The site posed a problem of mixed chemistry: a broad patch of aliphatic and aromatic side chains, bordered by lysines and loops. A binder had to bury the oily surface without leaving polar groups stranded. The target was a PadR family transcriptional regulator from Bacillota, possibly a single domain of it.

Target sequence: MNTELLKGVVEIFILGLVFKKDSYGYEIAKNIKDLSNEKYAIAEGTLYPALKRLENKGCLKSYMHFNQENKRKRKYYKITEDGKKEFFSKCQEFKELGSLIKYLEEGICK

The starting design was a three-helix minibinder of 75 residues: SNEEYEKLADFNFKMMFAAFLVLMIVAQFGEEMSDEEIAEEVMEILKEKHPDLSEEELEEIEEFVKNFVKLARSQ

Folding the sequences together gives this model.
């Protein structure tokens, strides 16, 4: 498997999930598994580095939320305006197959 | 409009979900399945999870999926 292709698709897919609603790592992993009828899951070793790369690129920003009812403190991610632009731009590039290799080698949020 | 923006984002999300499924299936079953079989499996899952997709949307995603399987396989 081409690791750069996987990283690119995973990053854009995560942007799409967070575009719909601010979310945290466990919830993102659960949504991915639910969408595939439990057949496919994203490994933590893939998910959390992707979230970090997206944050470092400025496509996501994080904030801490403390839930008083269950006493849980969670790191939430919110898509930025740059992240929204990247999501639409990269989705268009995927539609144009001639750009896929270039997209995957160059990464996201640049 | 804001409604059109959200509809495009939702379609794009479903297309990227299909791309993700292609990569997972190729990685796990690529030696056992043809390109056509992979595309059929992805589209079957997509139709089940997103019954609201129009025929036009399904055709666009299927064309994307068929091409993306070839790309994923060539990597």
């Amino acid at each position: 498997m081409n690791t750069e292709l996987l990283k690119g698709v995973v990053e854009i897919f995560i942007l799409g999930l967070v575009f719909k609603k601010d979310s945290y790592g466990y919830e993102i992993a659960k949504n991915i598994k639910d969408l595939s009828n439990e057949k496919y899951a994203i490994a933590e070793g893939t998910l959390y580095p992707a979230l970090k790369r997206l944050e470092n690129k400025g496509c996501l920003k994080s904030y801490m939320h403390f839930n008083q009812e269950n006493k849980r403190k969670r790191k939430y991610y919110k898509i930025t305006e740059d992240g929204k632009k990247e999501f639409f731009s990269k989705c268009q590039e995927f539609k144009e197959l001639g750009s896929l290799i270039k997209y995957l080698e160059e990464g996201i949020c640049k | 409009s804001n409604e059109e923006y959200e509809k495009l984002a939702d379609f794009n999300f479903k297309m990227m979900f299909a791309a993700f499924l292609v990569l997972m299936i190729v990685a796990q079953f690529g030696e056992e399945m043809s390109d056509e079989e992979i595309a059929e499996e992805v589209m079957e899952i997509l139709k089940e999870k997103h019954p609201d997709l129009s025929e036009e949307e399904l055709e666009e995603i299927e064309e994307f999926v068929k091409n993306f399987v070839k790309l994923a396989r060539s990597q």

All structures and binding effects here were inferred by computation, not observed. Each round mutated the reference, meaning the best binder so far, so every mutated position belongs to the binder.

## Round 1

Mutating phenylalanine 20 to glutamine and asparagine 67 to leucine was predicted to compromise binding severely. In helix 1, Phe20 had lain against the target's Val10, Phe13 and Ile32; glutamine lost Ile32. In helix 3, Leu67 gained the target's Ile101 and Lys102. Placing an amide in an oily pocket seemed the likelier cost.

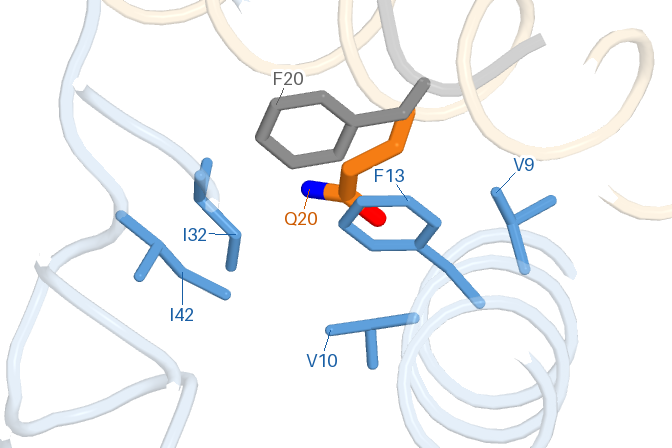
Phenylalanine 20 to glutamine near the target's Val10, Phe13 and Ile32, with the old side chain gray, the new orange and target residues blue. These views use one predicted model apiece and draw its polar contacts as dashes; the text follows the consensus of the predictions, so the two can differ.

## Round 2

With asparagine 67 to aspartate alone, affinity declined in silico. Asparagine had lacked a stable partner, while aspartate touched the target's Gly98 and Lys102 without forming a salt bridge. Its charge may have shed water without compensation.

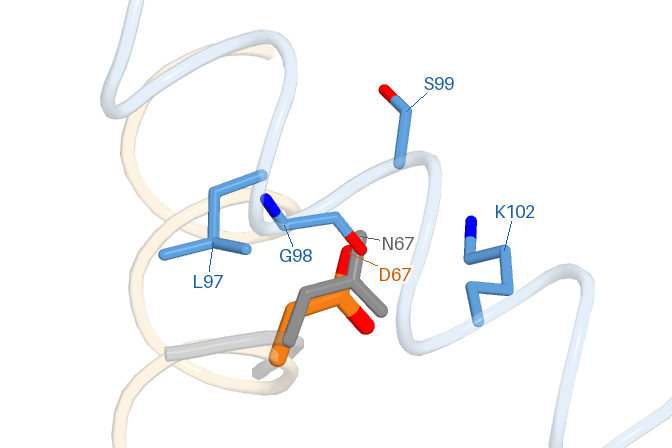
Asparagine 67 to aspartate beside the target's Gly98 and Lys102.

## Round 3

Methionine 16 to leucine with methionine 24 to lysine was expected to bind far more weakly. Met16 had reached the target's Val9, Ile12, Cys91 and Phe94; branched leucine gained Phe13 and Phe87 but lost Val9. Lys24 stayed on the target's Tyr40 and hydrogen-bonded to the Ala41 backbone. Either mutation could have been responsible.

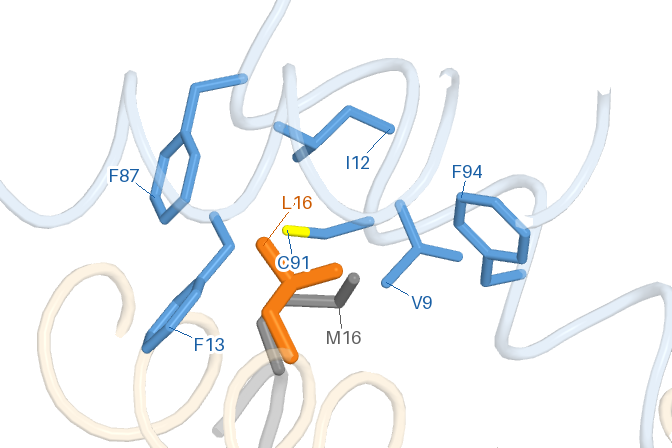
Methionine 16 to leucine among the target's Val9, Ile12 and Phe94.

## Round 4

Combining phenylalanine 17 to histidine with asparagine 67 to aspartate was predicted to improve binding, and this pair became the reference. Histidine kept the ring contacts with the target's Phe13 and Leu35 and added a hydrogen bond to the Leu35 backbone. Asp67 now formed a salt bridge with the target's Lys102. Since aspartate alone had fared worse, histidine appeared to make the difference.

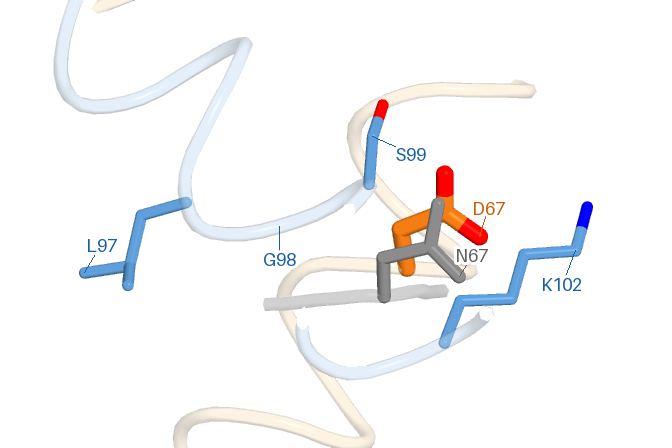
Asparagine 67 to aspartate near the target's Gly98 and Lys102.

## Round 5

For asparagine 12 to tryptophan with lysine 49 to tyrosine, computed affinity fell. Trp12 added contact with the target's Gln92 but gave up a hydrogen bond to Lys95. In helix 2, Tyr49 lost the salt bridge to the target's Asp34 and the hydrogen bond to Asn37. Extra bulk apparently could not replace these polar pairings.

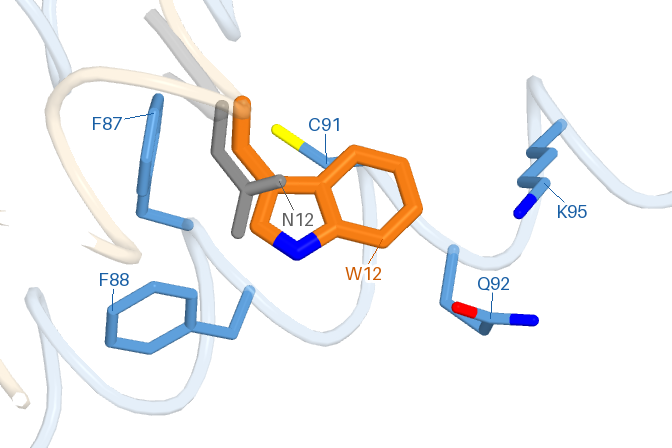
Asparagine 12 to tryptophan beside the target's Phe87, Gln92 and Lys95.

## Round 6

Phenylalanine 13 to leucine was expected to bind more strongly and was carried forward. Both side chains met the target's Phe13, Gly16, Leu17 and Lys20. The smaller leucine may have let helix 1 settle better, as the binder's Met15, Met16 and Phe20 gained the target's Cys91, Phe13 and Val10, respectively, although some other contacts lapsed.

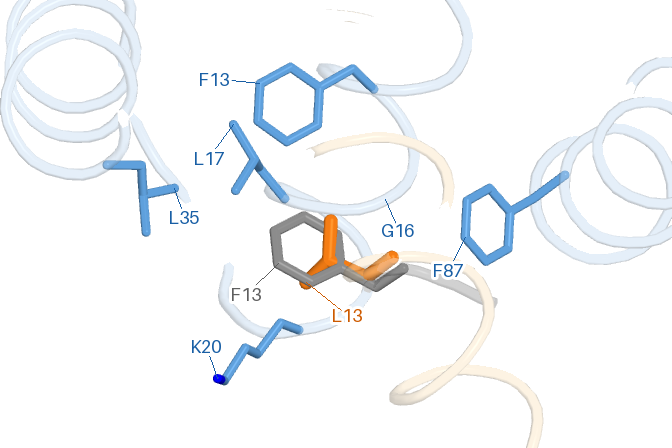
Phenylalanine 13 to leucine against the target's Phe13, Gly16 and Leu17.

## Round 7

When phenylalanine 11 to tryptophan and lysine 49 to leucine were made, predicted binding suffered greatly. Either ring at 11 only grazed the target's Lys95. Leu49 retained the target's Leu35 but lost every link to Asp34 and Asn37, again suggesting a need for lysine's charged tip.

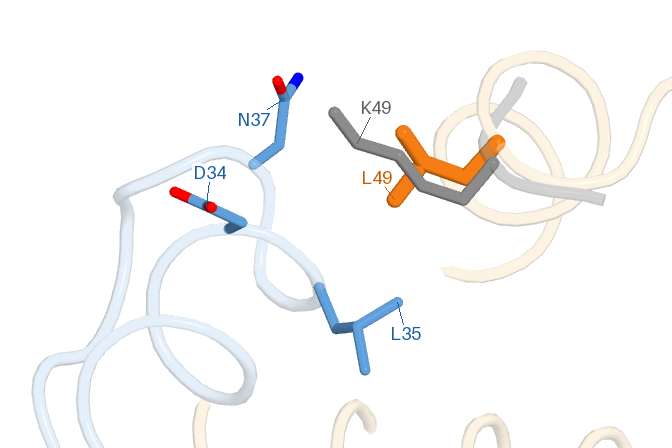
Lysine 49 to leucine near the target's Asp34, Leu35 and Asn37.

## Round 8

Leucine 23 to phenylalanine with methionine 24 to glutamine was on par with the reference in silico and was not kept. Phe23 held the target's Leu5, Leu6 and Val9 but lost Met1. Gln24 rested on the target's Tyr40 as methionine had, so both positions seemed to allow some latitude.

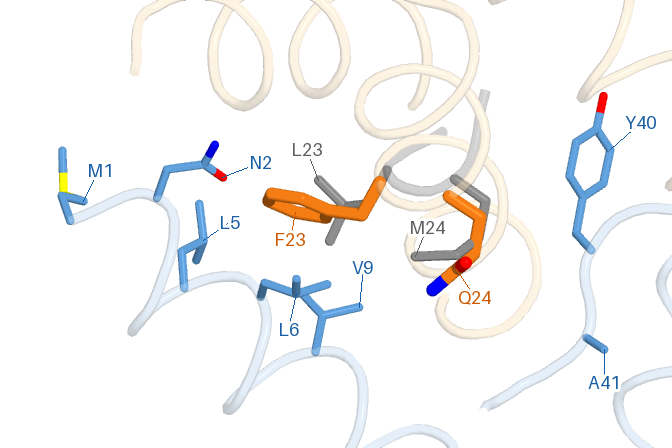
Leucine 23 to phenylalanine and methionine 24 to glutamine near the target's Leu5, Val9 and Tyr40.

## Round 9

Aspartate 67 to lysine with leucine 71 to isoleucine was expected to bind about as well as the reference, which stayed. Asp67 had by then touched only the target's Gly98, and lysine added Lys102. Ile71 kept the target's Ile101 while losing Leu5 and Leu97. The tolerated charge reversal suggested that position 67 needed no particular charge.

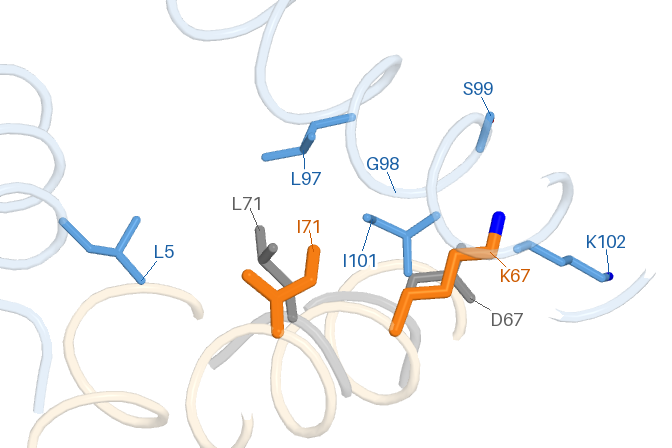
Aspartate 67 to lysine and leucine 71 to isoleucine near the target's Gly98, Ile101 and Lys102.

## Round 10

Methionine 16 to leucine with methionine 24 to tryptophan was predicted to damage binding badly. Leu16 lost the target's Val9 and Cys91. Trp24, perhaps too bulky for methionine's place, left the target's Tyr40 for Lys39, hydrogen-bonding to its backbone.

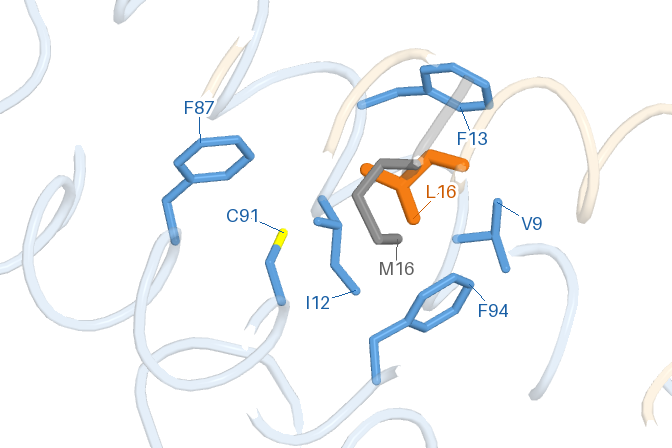
Methionine 16 to leucine near the target's Val9, Cys91 and Phe94.

## Round 11

Glutamine 28 to methionine left modelled affinity essentially level and was set aside. Glutamine had only brushed the target's Lys39 and Tyr40, and methionine just Lys39. With so little buried, added hydrophobicity probably had nothing to gain.

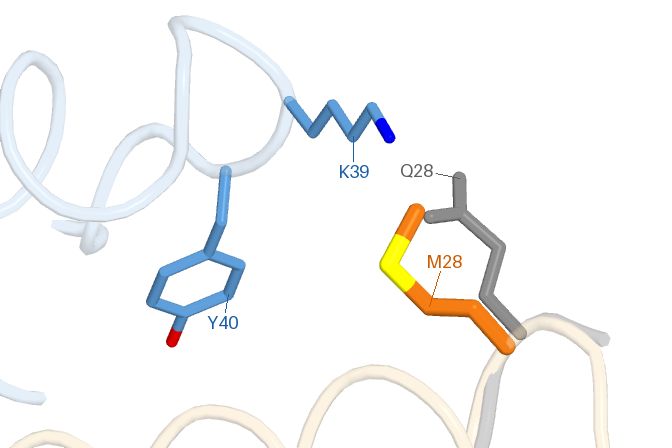
Glutamine 28 to methionine beside the target's Lys39 and Tyr40.

## Round 12

Leucine 13 to glutamine with alanine 27 to leucine was expected to match the reference, and did not replace it. Of leucine's four target partners, Gln13 kept only Gly16, while Leu27 made less contact with the target's Met1 than alanine had. Salt bridges from the binder's Glu6 and Asp10 to the target's Lys20 may have compensated.

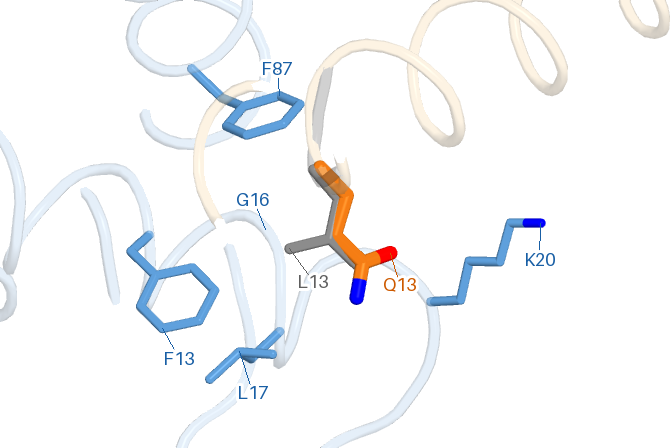
Leucine 13 to glutamine near the target's Phe13, Gly16 and Lys20.

## Round 13

With methionine 16 to leucine and phenylalanine 29 to methionine, predicted binding weakened sharply. Met29 lost the ring's contact with the target's Tyr40, and Leu16 once more missed the target's Val9. Leucine was never tested alone here, but its three large setbacks suggested that methionine's flexible reach mattered.

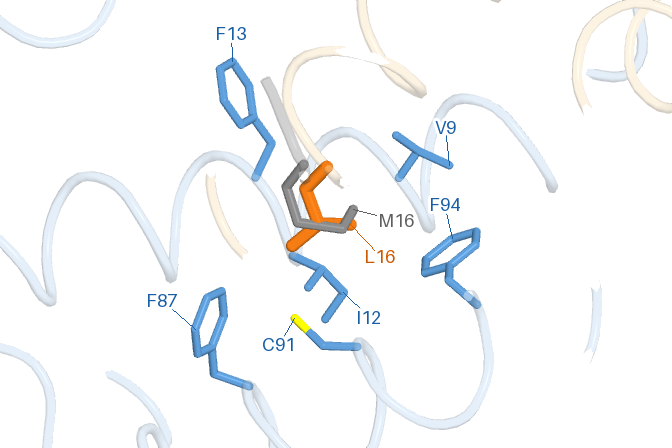
Methionine 16 to leucine among the target's Val9, Phe87 and Phe94.

## Round 14

In silico, tyrosine 5 to isoleucine with histidine 17 to serine lowered affinity. Tyr5 had spanned the target's Phe19 and Phe88; isoleucine reached only Phe88. Ser17 kept the target's Phe13 but lost both the packing and the hydrogen bond with Leu35. Both replacements were plausibly too short.

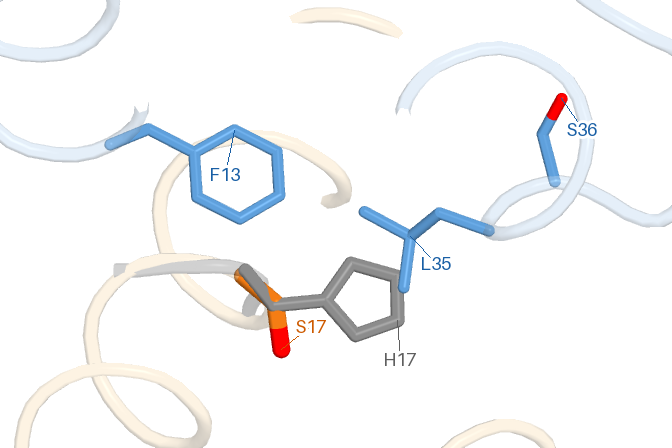
Histidine 17 to serine near the target's Phe13 and Leu35.

## Round 15

Phenylalanine 20 to tyrosine with leucine 23 to valine was expected to bind more strongly, and became the reference. Tyr20 preserved the packing on the target's Val10, Phe13 and Ile32 and added hydrogen bonds to the backbone of Tyr40 and Ile42. Val23 lost the target's Leu6 but kept Met1, Leu5 and Val9. The new hydroxyl was an attractive explanation, though neither mutation was isolated.

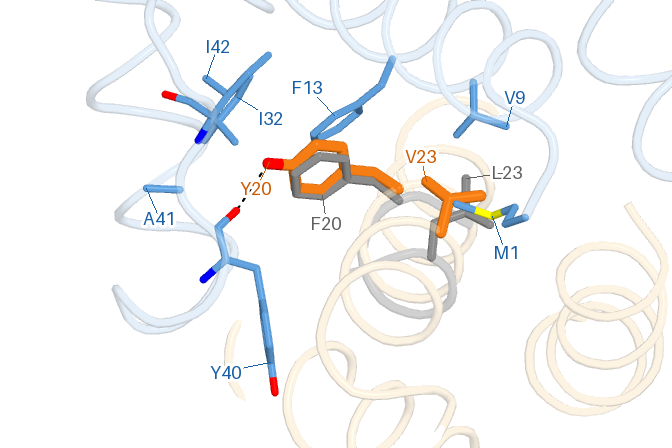
Phenylalanine 20 to tyrosine and leucine 23 to valine near the target's Val9, Phe13, Tyr40 and Ile42.

## Round 16

Leucine 8 to glutamine with tyrosine 20 to lysine was predicted to impair binding. Gln8 still touched the target's Phe88, now with a polar side chain. Lys20 hydrogen-bonded to the target's Ser36 and the Tyr40 backbone but lost Val10 and Ile32. Hydrogen bonds without the ring seemed insufficient.

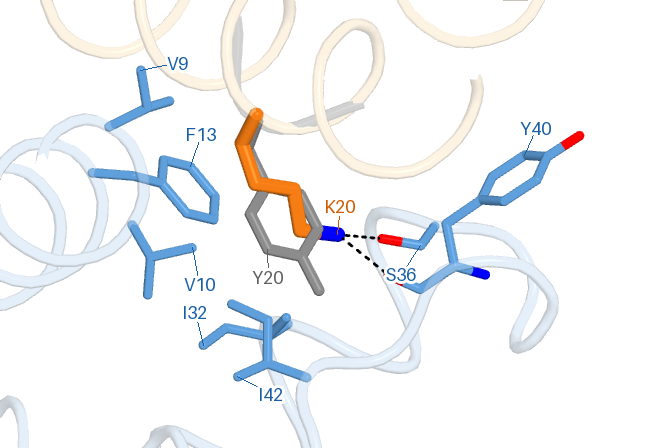
Tyrosine 20 to lysine among the target's Val10, Ile32, Ser36 and Tyr40.

## Round 17

For methionine 16 to proline with glutamate 63 to arginine, computed affinity dropped steeply. The variant could not be placed reliably on the target, so its contacts were unknown. Proline likely disrupted helix 1, while arginine put a positive charge where Glu63 had paired with the target's Lys102.

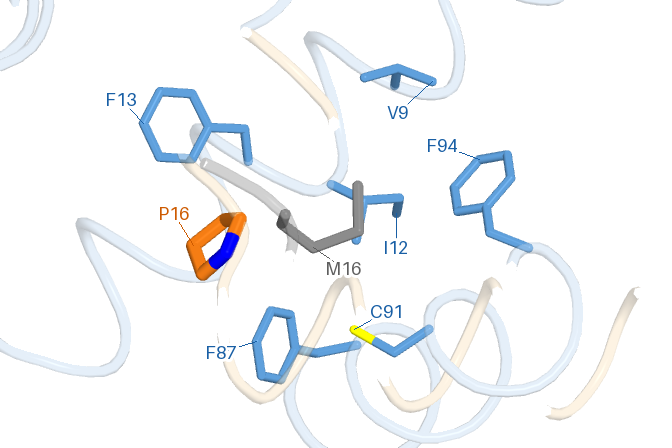
Methionine 16 to proline, overlaid on the earlier design's pose, near the target's Val9, Ile12 and Phe94.

## The final design

The best design came from round 15 and carried Leu13, His17, Tyr20, Val23 and Asp67. It was predicted to bind far better than the start, with a confidently modelled interface.

Final sequence: SNEEYEKLADFNLKMMHAAYLVVMIVAQFGEEMSDEEIAEEVMEILKEKHPDLSEEELEEIEEFVKDFVKLARSQ

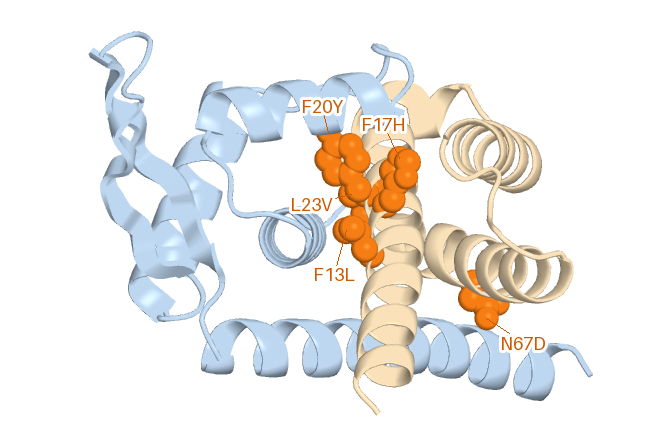
The final complex, with the target pale blue, the binder pale orange and side chains that differ from the start as orange spheres.

The predictions favored a hydrophobic face on binder helix 1, with polar groups where they found partners. Position 16 suited flexible methionine, reaching the target's Val9, and position 13 suited leucine over phenylalanine. Positions 17 and 20 suited rings that both packed and hydrogen-bonded to the target's backbone: histidine at Leu35, tyrosine at Tyr40 and Ile42. The binder's Lys49 appeared worth keeping for the target's Asp34 and Asn37, as did its Tyr5 for Phe19 and Phe88, while position 28 offered little.

The predictions argued against leucine or proline at 16, glutamine or lysine at 20, serine at 17 and removing the charge at 49, although each of these was tested only alongside another mutation.